# Nanobody substitutions against an anti-sigma F factor antagonist

The surface that this nanobody covered on the anti-sigma F factor antagonist from Methanobrevibacter was mostly helical, with adjoining loops, and mixed hydrophobic side chains with polar and charged ones. All structures and binding outcomes described here were computed, not measured.

Target sequence: MELIKNKDESSLDVKIIGRLDTNTAPILEKELSNDLPDIKELTFDFEELFYISSAGLRVILSTQKIMNAQGKMLIKNVNGLVMEVFDATGFVDILTIE

Starting nanobody: EVQLVESGGGLVQPGGSLRLSCAASGFTSDFTVDSWVRQAPGKGLEWIGRIIEDFGTTYNPSLKSLVTISRDNSKNTLYLQMNSLRAEDTATYYCAKLVVNDLPGGGPSLEYYWGQGTTVTVSS

Structure prediction before any mutation:
């Protein structure tokens, strides 16, 4: 998994490349814990995210909880496989997906 | 063996209240989503709402003012509280559990489990 991050004042863009699984989800969580203070606008780019596990789903949920309290979170470029998981779990009802 | 068992259905007068229960047993999983769904006579399935893990609940907007979904993890039991019941709320009410299991080499497995349903009749 590779993360490409761009931070500008209160905006943070994160591109996730590869897999968000049991081994990599903690890496994302740690990076976000360092970067999210004072962020009001978080955007995830999932264009090259090809797999998400239950551990990955938990990190996305916890991040949405944080952003509900301090700003907004947007997810874009979700592929069909990851979108199927989001539809089935009801994540589409709590996330902002473009 | 996994099981979901609904209870608490029955006859209730218009304007009344009713709480349904769904006892779950035998589940082990990495991630679950618990839902209530109903089916009125001659109609399709209608999603009432769901609890997504420990995040919170989401509701069908048309039903949000009438229902509350809660869960008691110590009893592995999902609840549906219904208030101000109307004749159109007459239906069979089902609980459902979506289990997200991580599999080697593939995407996560999505498995739905359903109870047998409990019938609510709203009539004077």
């Amino acid at each position: 998994m590779e993360l490409i991050k761009n931070k500008d004042e209160s905006s943070l863009d994160v591109k996730i490349i590869g897999r968000l699984d049991t081994n990599t989800a903690p890496i994302l969580e740690k990076e976000l814990s360092n970067d999210l203070p004072d962020i009001k606008e978080l955007t995830f780019d999932f264009e090259e995210l090809f797999y998400i596990s239950s551990a990955g789903l938990r990190v996305i949920l916890s991040t949405q909880k944080i952003m509900n309290a301090q700003g907004k979170m947007l997810i874009k470029n979700v592929n069909g496989l990851v979108m199927e998981v989001f539809d089935a779990t009801g994540f589409v009802d709590i996330l902002t997906i473009e | 063996e996994v099981q979901l068992v609904e209870s608490g259905g029955g006859l209730v007068q218009p304007g009344g209240s009713l709480r349904l229960s769904c006892a779950a047993s035998g589940f082990t999983s990495d991630f679950t989503v618990d839902s209530w769904v109903r089916q009125a006579p001659g109609k399709g399935l209608e999603w009432i709402g769901r609890i997504i893990e420990d995040f919170g609940t989401t509701y069908n907007p048309s039903l949000k003012s009438l229902v509350t979904i809660s869960r008691d993890n110590s009893k592995n039991t999902l609840y549906l509280q219904m208030n101000s019941l109307r004749a159109e709320d007459t239906a069979t009410y089902y609980c459902a559990k979506l289990v997200v299991n991580d599999l080697p080499g593939g995407g996560p497995s999505l498995e739905y489990y359903w109870g047998q349903g409990t019938t609510v009749t709203v009539s004077s």

Residues are numbered sequentially along each chain, without an antibody numbering scheme. Each variant was built on and compared with the current lead, initially the starting design.

## T58→K

The CDR2 substitution T58→K scored below the starting design. Lysine kept threonine's contact with target D93 and added a salt bridge, while binder P108 reached target V85. However, binder R50 and D102 lost their packing against target G90 and S54, respectively, which may have outweighed the new charge pair.

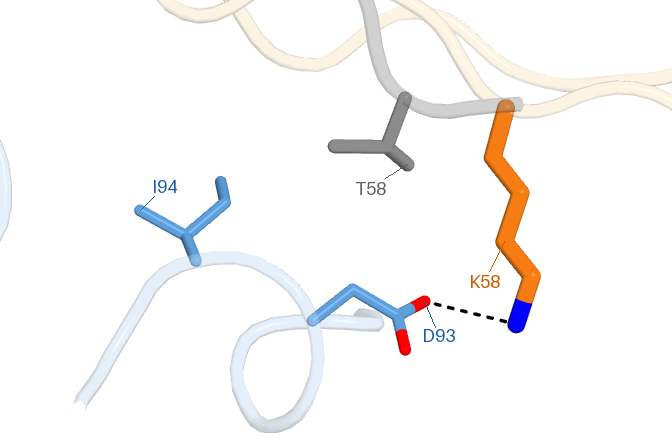
T58→K near target D93 and I94, with the old side chain gray, the new one orange and target residues blue. The close-ups each come from a single predicted structure, whose polar contacts are dashed; the text goes by what most predictions agree on, which may be fewer bonds.

## G107→Q

Predicted binding was essentially unchanged by G107→Q in CDR3, which was not kept. Glycine had only grazed target Y51, whereas glutamine lay against target Y51 and L81 and hydrogen-bonded to the backbone of target F50. The cost of ordering a flexible side chain may have offset these gains.

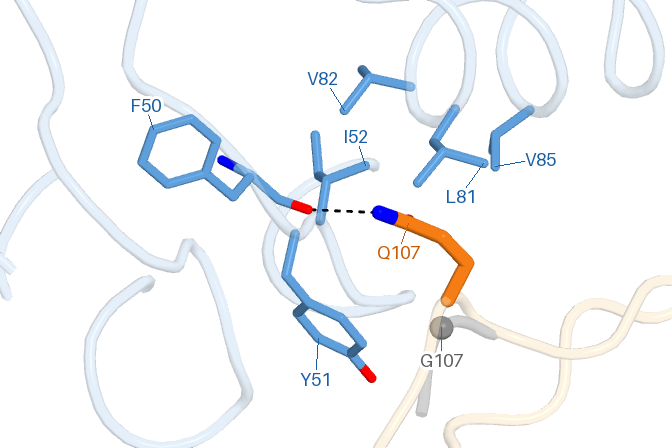
G107→Q with target residues including F50, Y51 and L81.

## S29→A/F55→W

With S29→A/F55→W, predicted binding was stronger, and this variant became the current lead. Binder position 29, in CDR1, made no stable target contact before or after. In CDR2, tryptophan retained phenylalanine's contacts with target L61, Q64 and K65 and exchanged I94 for N68. The larger ring plausibly covered this helical surface better, although neither substitution was tested alone.

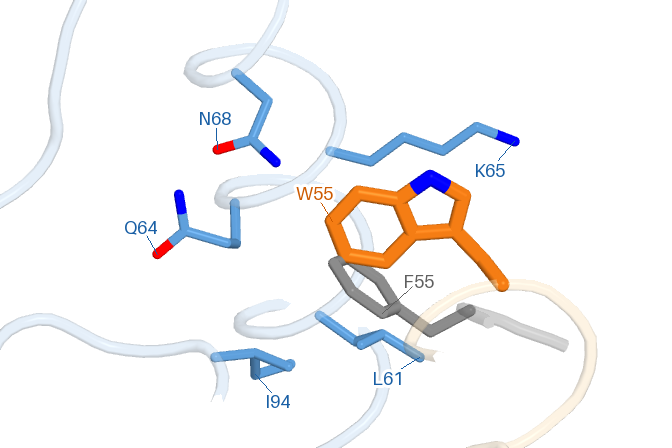
F55→W with target L61, Q64, K65, N68 and I94.

## E53→D/W55→E

The CDR2 pair E53→D/W55→E was expected to hurt binding. The shorter aspartate preserved the salt bridge to target R58 but no longer reached target L61. Glutamate at 55 touched only L61, giving up target Q64, K65 and N68. Lost packing at either position could explain the decline.

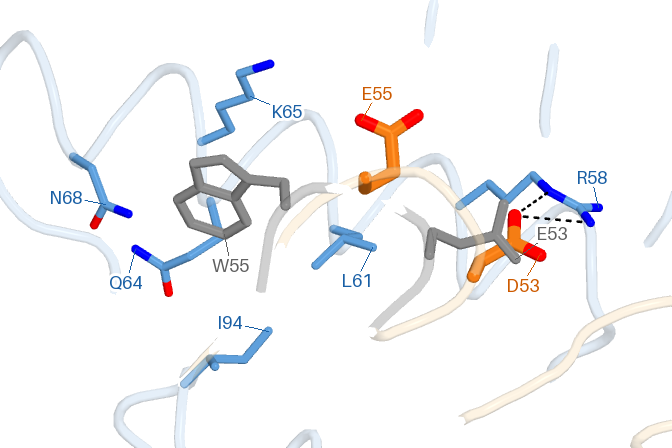
E53→D/W55→E with target residues including R58, L61 and K65.

## F31→I/D102→N

The variant F31→I/D102→N scored below the current lead. In CDR1, isoleucine still met target L57, R58 and F91, and in CDR3, asparagine kept both hydrogen bonds to target S54, but neither packed against that serine any longer. Elsewhere, new contacts formed with target S54, R58 and K65, while binder V33 lost target T89 and binder P108 lost target Y51. The two substitutions' effects could not be separated.

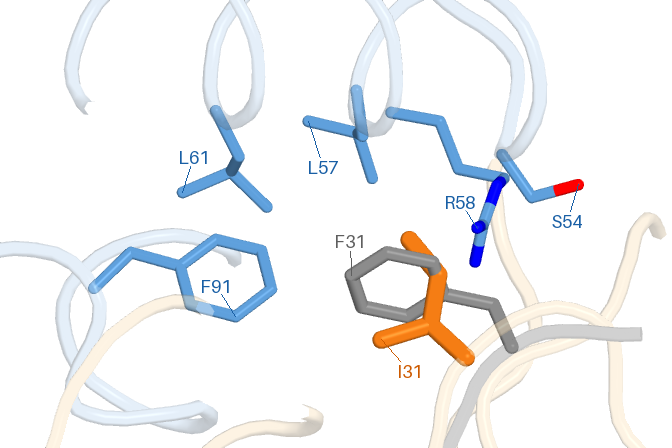
F31→I with target S54, L57, R58, L61 and F91.

## L110→I

Predicted binding weakened with L110→I in CDR3. Leucine had only brushed target A88, while isoleucine rested against both V85 and A88, so the contacts did not explain the loss.

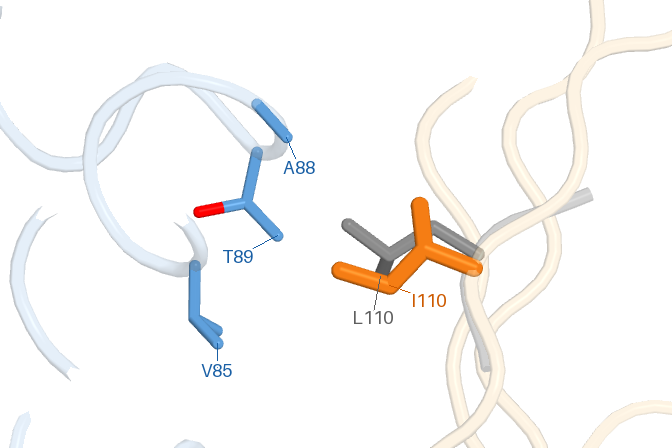
L110→I with target V85, A88 and T89.

## L110→V

L110→V also scored below the current lead. Valine made only glancing contact with target V85 and A88. Both valine and isoleucine branch at the beta carbon, which restricts the backbone and may have suited this part of the loop poorly.

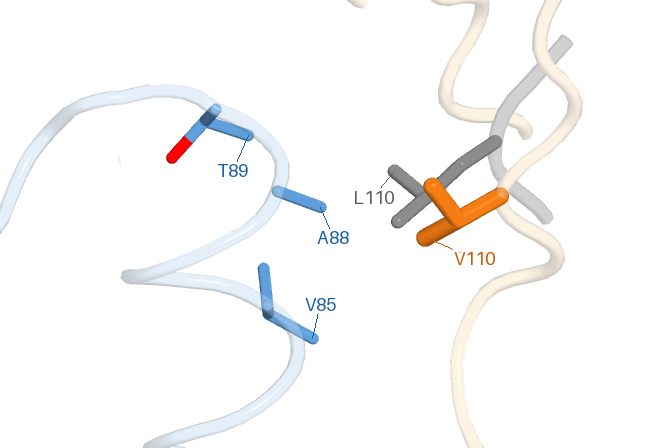
L110→V beside target V85, A88 and T89.

## F31→E

The CDR1 substitution F31→E made predicted binding much weaker. Phenylalanine had nestled among target S54, L57, R58 and F91, but the variant could not be placed reliably on the target. Burying a carboxylate beside leucine and phenylalanine would probably be costly, even with an arginine nearby.

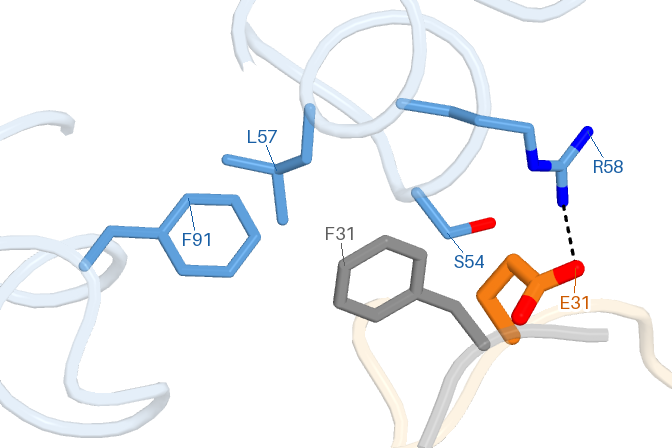
F31→E with target S54, L57, R58 and F91.

## W55→Y/D102→L

Combined, W55→Y/D102→L scored far below the current lead, and the modelled binding arrangement was uncertain. Tyrosine offers a smaller ring to the target surface around L61 and K65, and a leucine side chain cannot reproduce aspartate's hydrogen bonds to target S54. Either change, or both, might have been responsible.

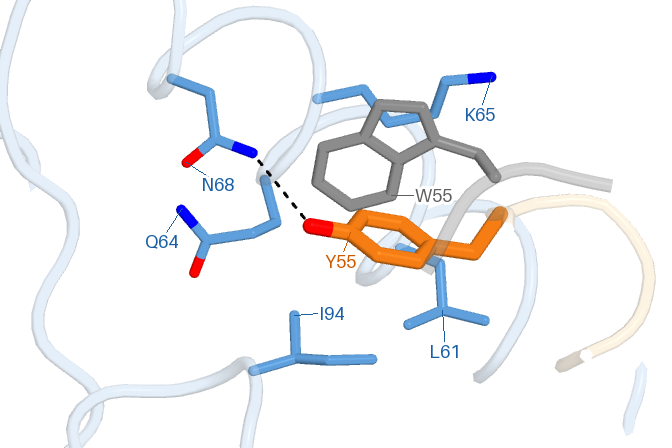
W55→Y with target L61, Q64, K65, N68 and I94.

## P108→L

The CDR3 substitution P108→L made predicted binding much stronger and joined S29→A/F55→W in the current lead. Proline had leaned on target Y51, whereas leucine settled against target S53 and V85. Binder G107 gained a backbone hydrogen bond to target Y51, although binder D102 lost its packing with target S53. Removing proline's constraint may have let the loop adjust while placing a larger hydrophobic group beside V85.

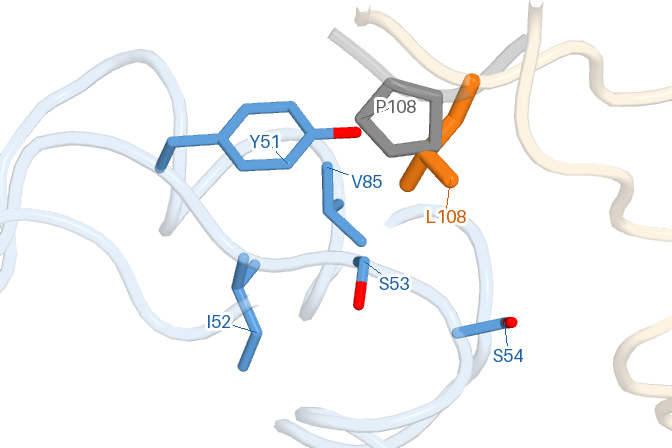
P108→L with target residues including Y51, S53 and V85.

## V33→H

In CDR1, V33→H was expected to hurt binding greatly. Valine had sat against target T89, which histidine scarcely touched. The larger, more polar ring probably fitted poorly in a space suited to a compact hydrophobic group.

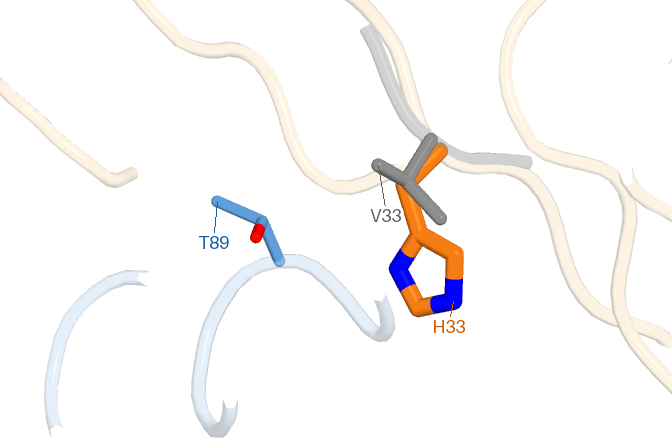
V33→H beside target T89.

## Y112→D

The CDR3 variant Y112→D scored far below the current lead. Tyrosine's light contact with target A88 disappeared, and CDR2 contacts shifted too. Binder E53 moved its packing from target L61 to R58, while binder W55 traded target Q64 and K65 for I94 and a hydrogen bond to the L61 backbone. Tyrosine may therefore have supported the nanobody's loop structure or orientation more than its direct contact suggested.

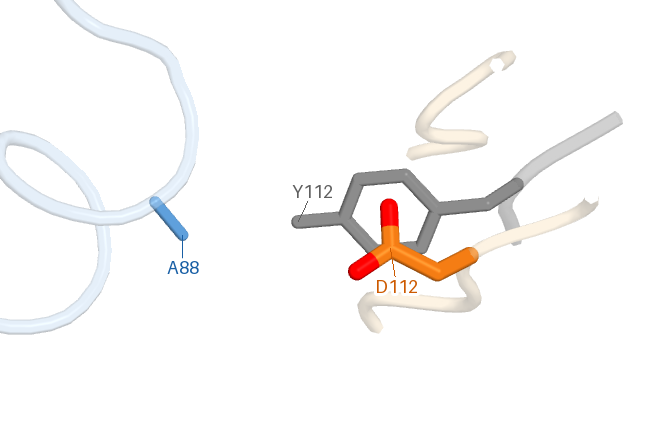
Y112→D beside target A88.

## D30→T/Y112→V

Predicted binding was weaker for D30→T/Y112→V. In CDR1, threonine preserved the backbone hydrogen bond to target R58. Valine at 112 had no lasting target contact, and binder L98 lost its packing against target T89. This was consistent with a supporting role for tyrosine, though D30→T may have contributed.

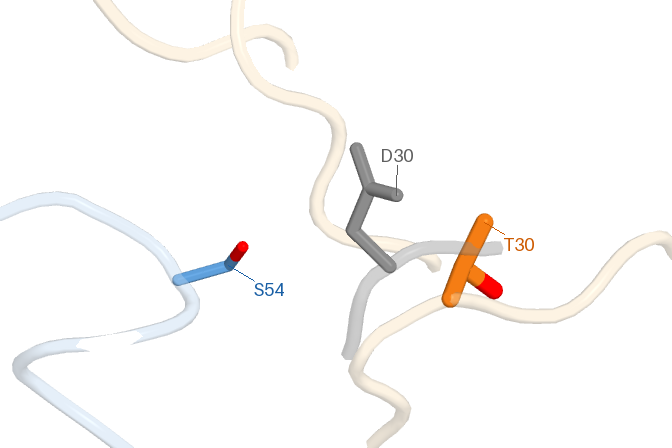
D30→T near target S54.

## W55→E/D102→H

The pair W55→E/D102→H was expected to hurt binding severely, and no dependable arrangement of the complex emerged. It replaced both the ring covering target L61, Q64, K65 and N68 and the carboxylate bonded to target S54. Disturbing two separate patches at once was a plausible cause.

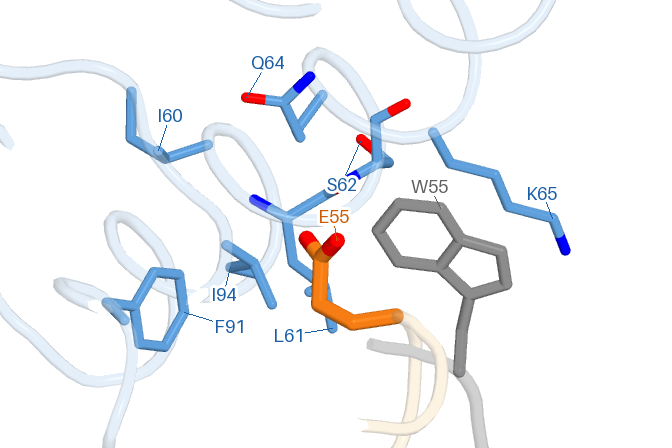
W55→E, laid onto the earlier design's pose, with target residues including L61, Q64 and K65.

## G107→S

G107→S scored about level with the current lead and was not carried forward. Serine made the same backbone hydrogen bond to target Y51 as glycine, an interaction that needs no particular side chain.

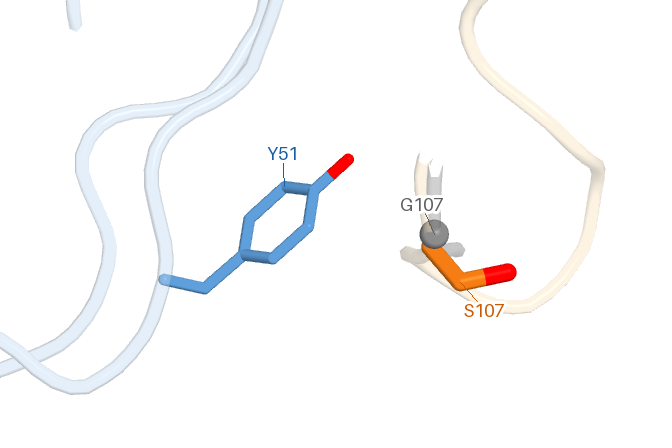
G107→S beside target Y51.

## L110→K

L110→K was expected neither to help nor to hurt, so leucine stayed. Lysine lay against target A88, which leucine had only skimmed. Like leucine, it lacks a beta branch, in keeping with the earlier inference, although isoleucine and valine were tested before P108→L.

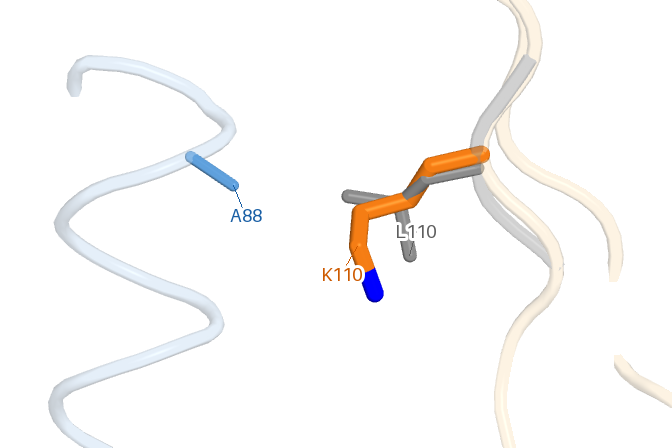
L110→K beside target A88.

## The final design and what the predictions favored

The best design carried S29→A/F55→W/P108→L. It scored far above the start, and its interface was modelled with confidence.

Final nanobody: EVQLVESGGGLVQPGGSLRLSCAASGFTADFTVDSWVRQAPGKGLEWIGRIIEDWGTTYNPSLKSLVTISRDNSKNTLYLQMNSLRAEDTATYYCAKLVVNDLPGGGLSLEYYWGQGTTVTVSS

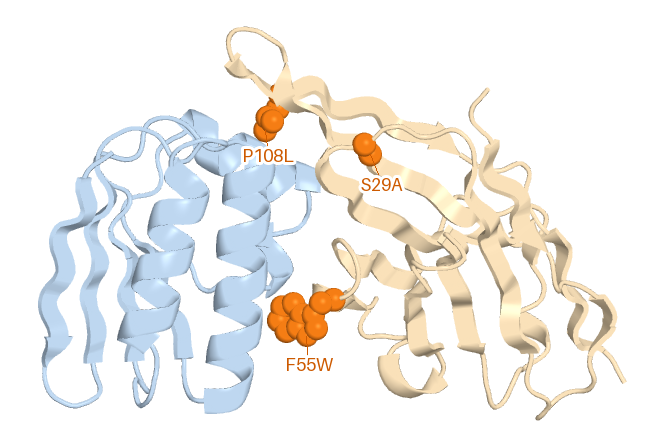
The final complex, with the target pale blue, the binder pale orange and side chains that differ from the start as orange spheres.

The predictions favored a binder that covered the target's hydrophobic helical surface with an aromatic F31 against target L57, R58 and F91, an aliphatic I52 against target L61, F91 and I94, and probably a large ring at 55 along target L61, Q64, K65 and N68. They also favored a compact V33 beside target T89 and leucine at 108 against target S53 and V85.

Polar contacts accompanied this packing: binder R50 paired with target D93, binder E53 with target R58, and binder D102 hydrogen-bonded to target S54, though none of these residues was substituted alone. Binder position 107 tolerated glutamine or serine, and Y112 was best retained despite its slight contact.

The predictions disfavored acidic residues at binder positions 31 and 112, histidine at 33, lysine at 58, beta-branched residues at 110, and replacing W55 and D102 together. Extra contacts alone were no assurance of stronger predicted binding.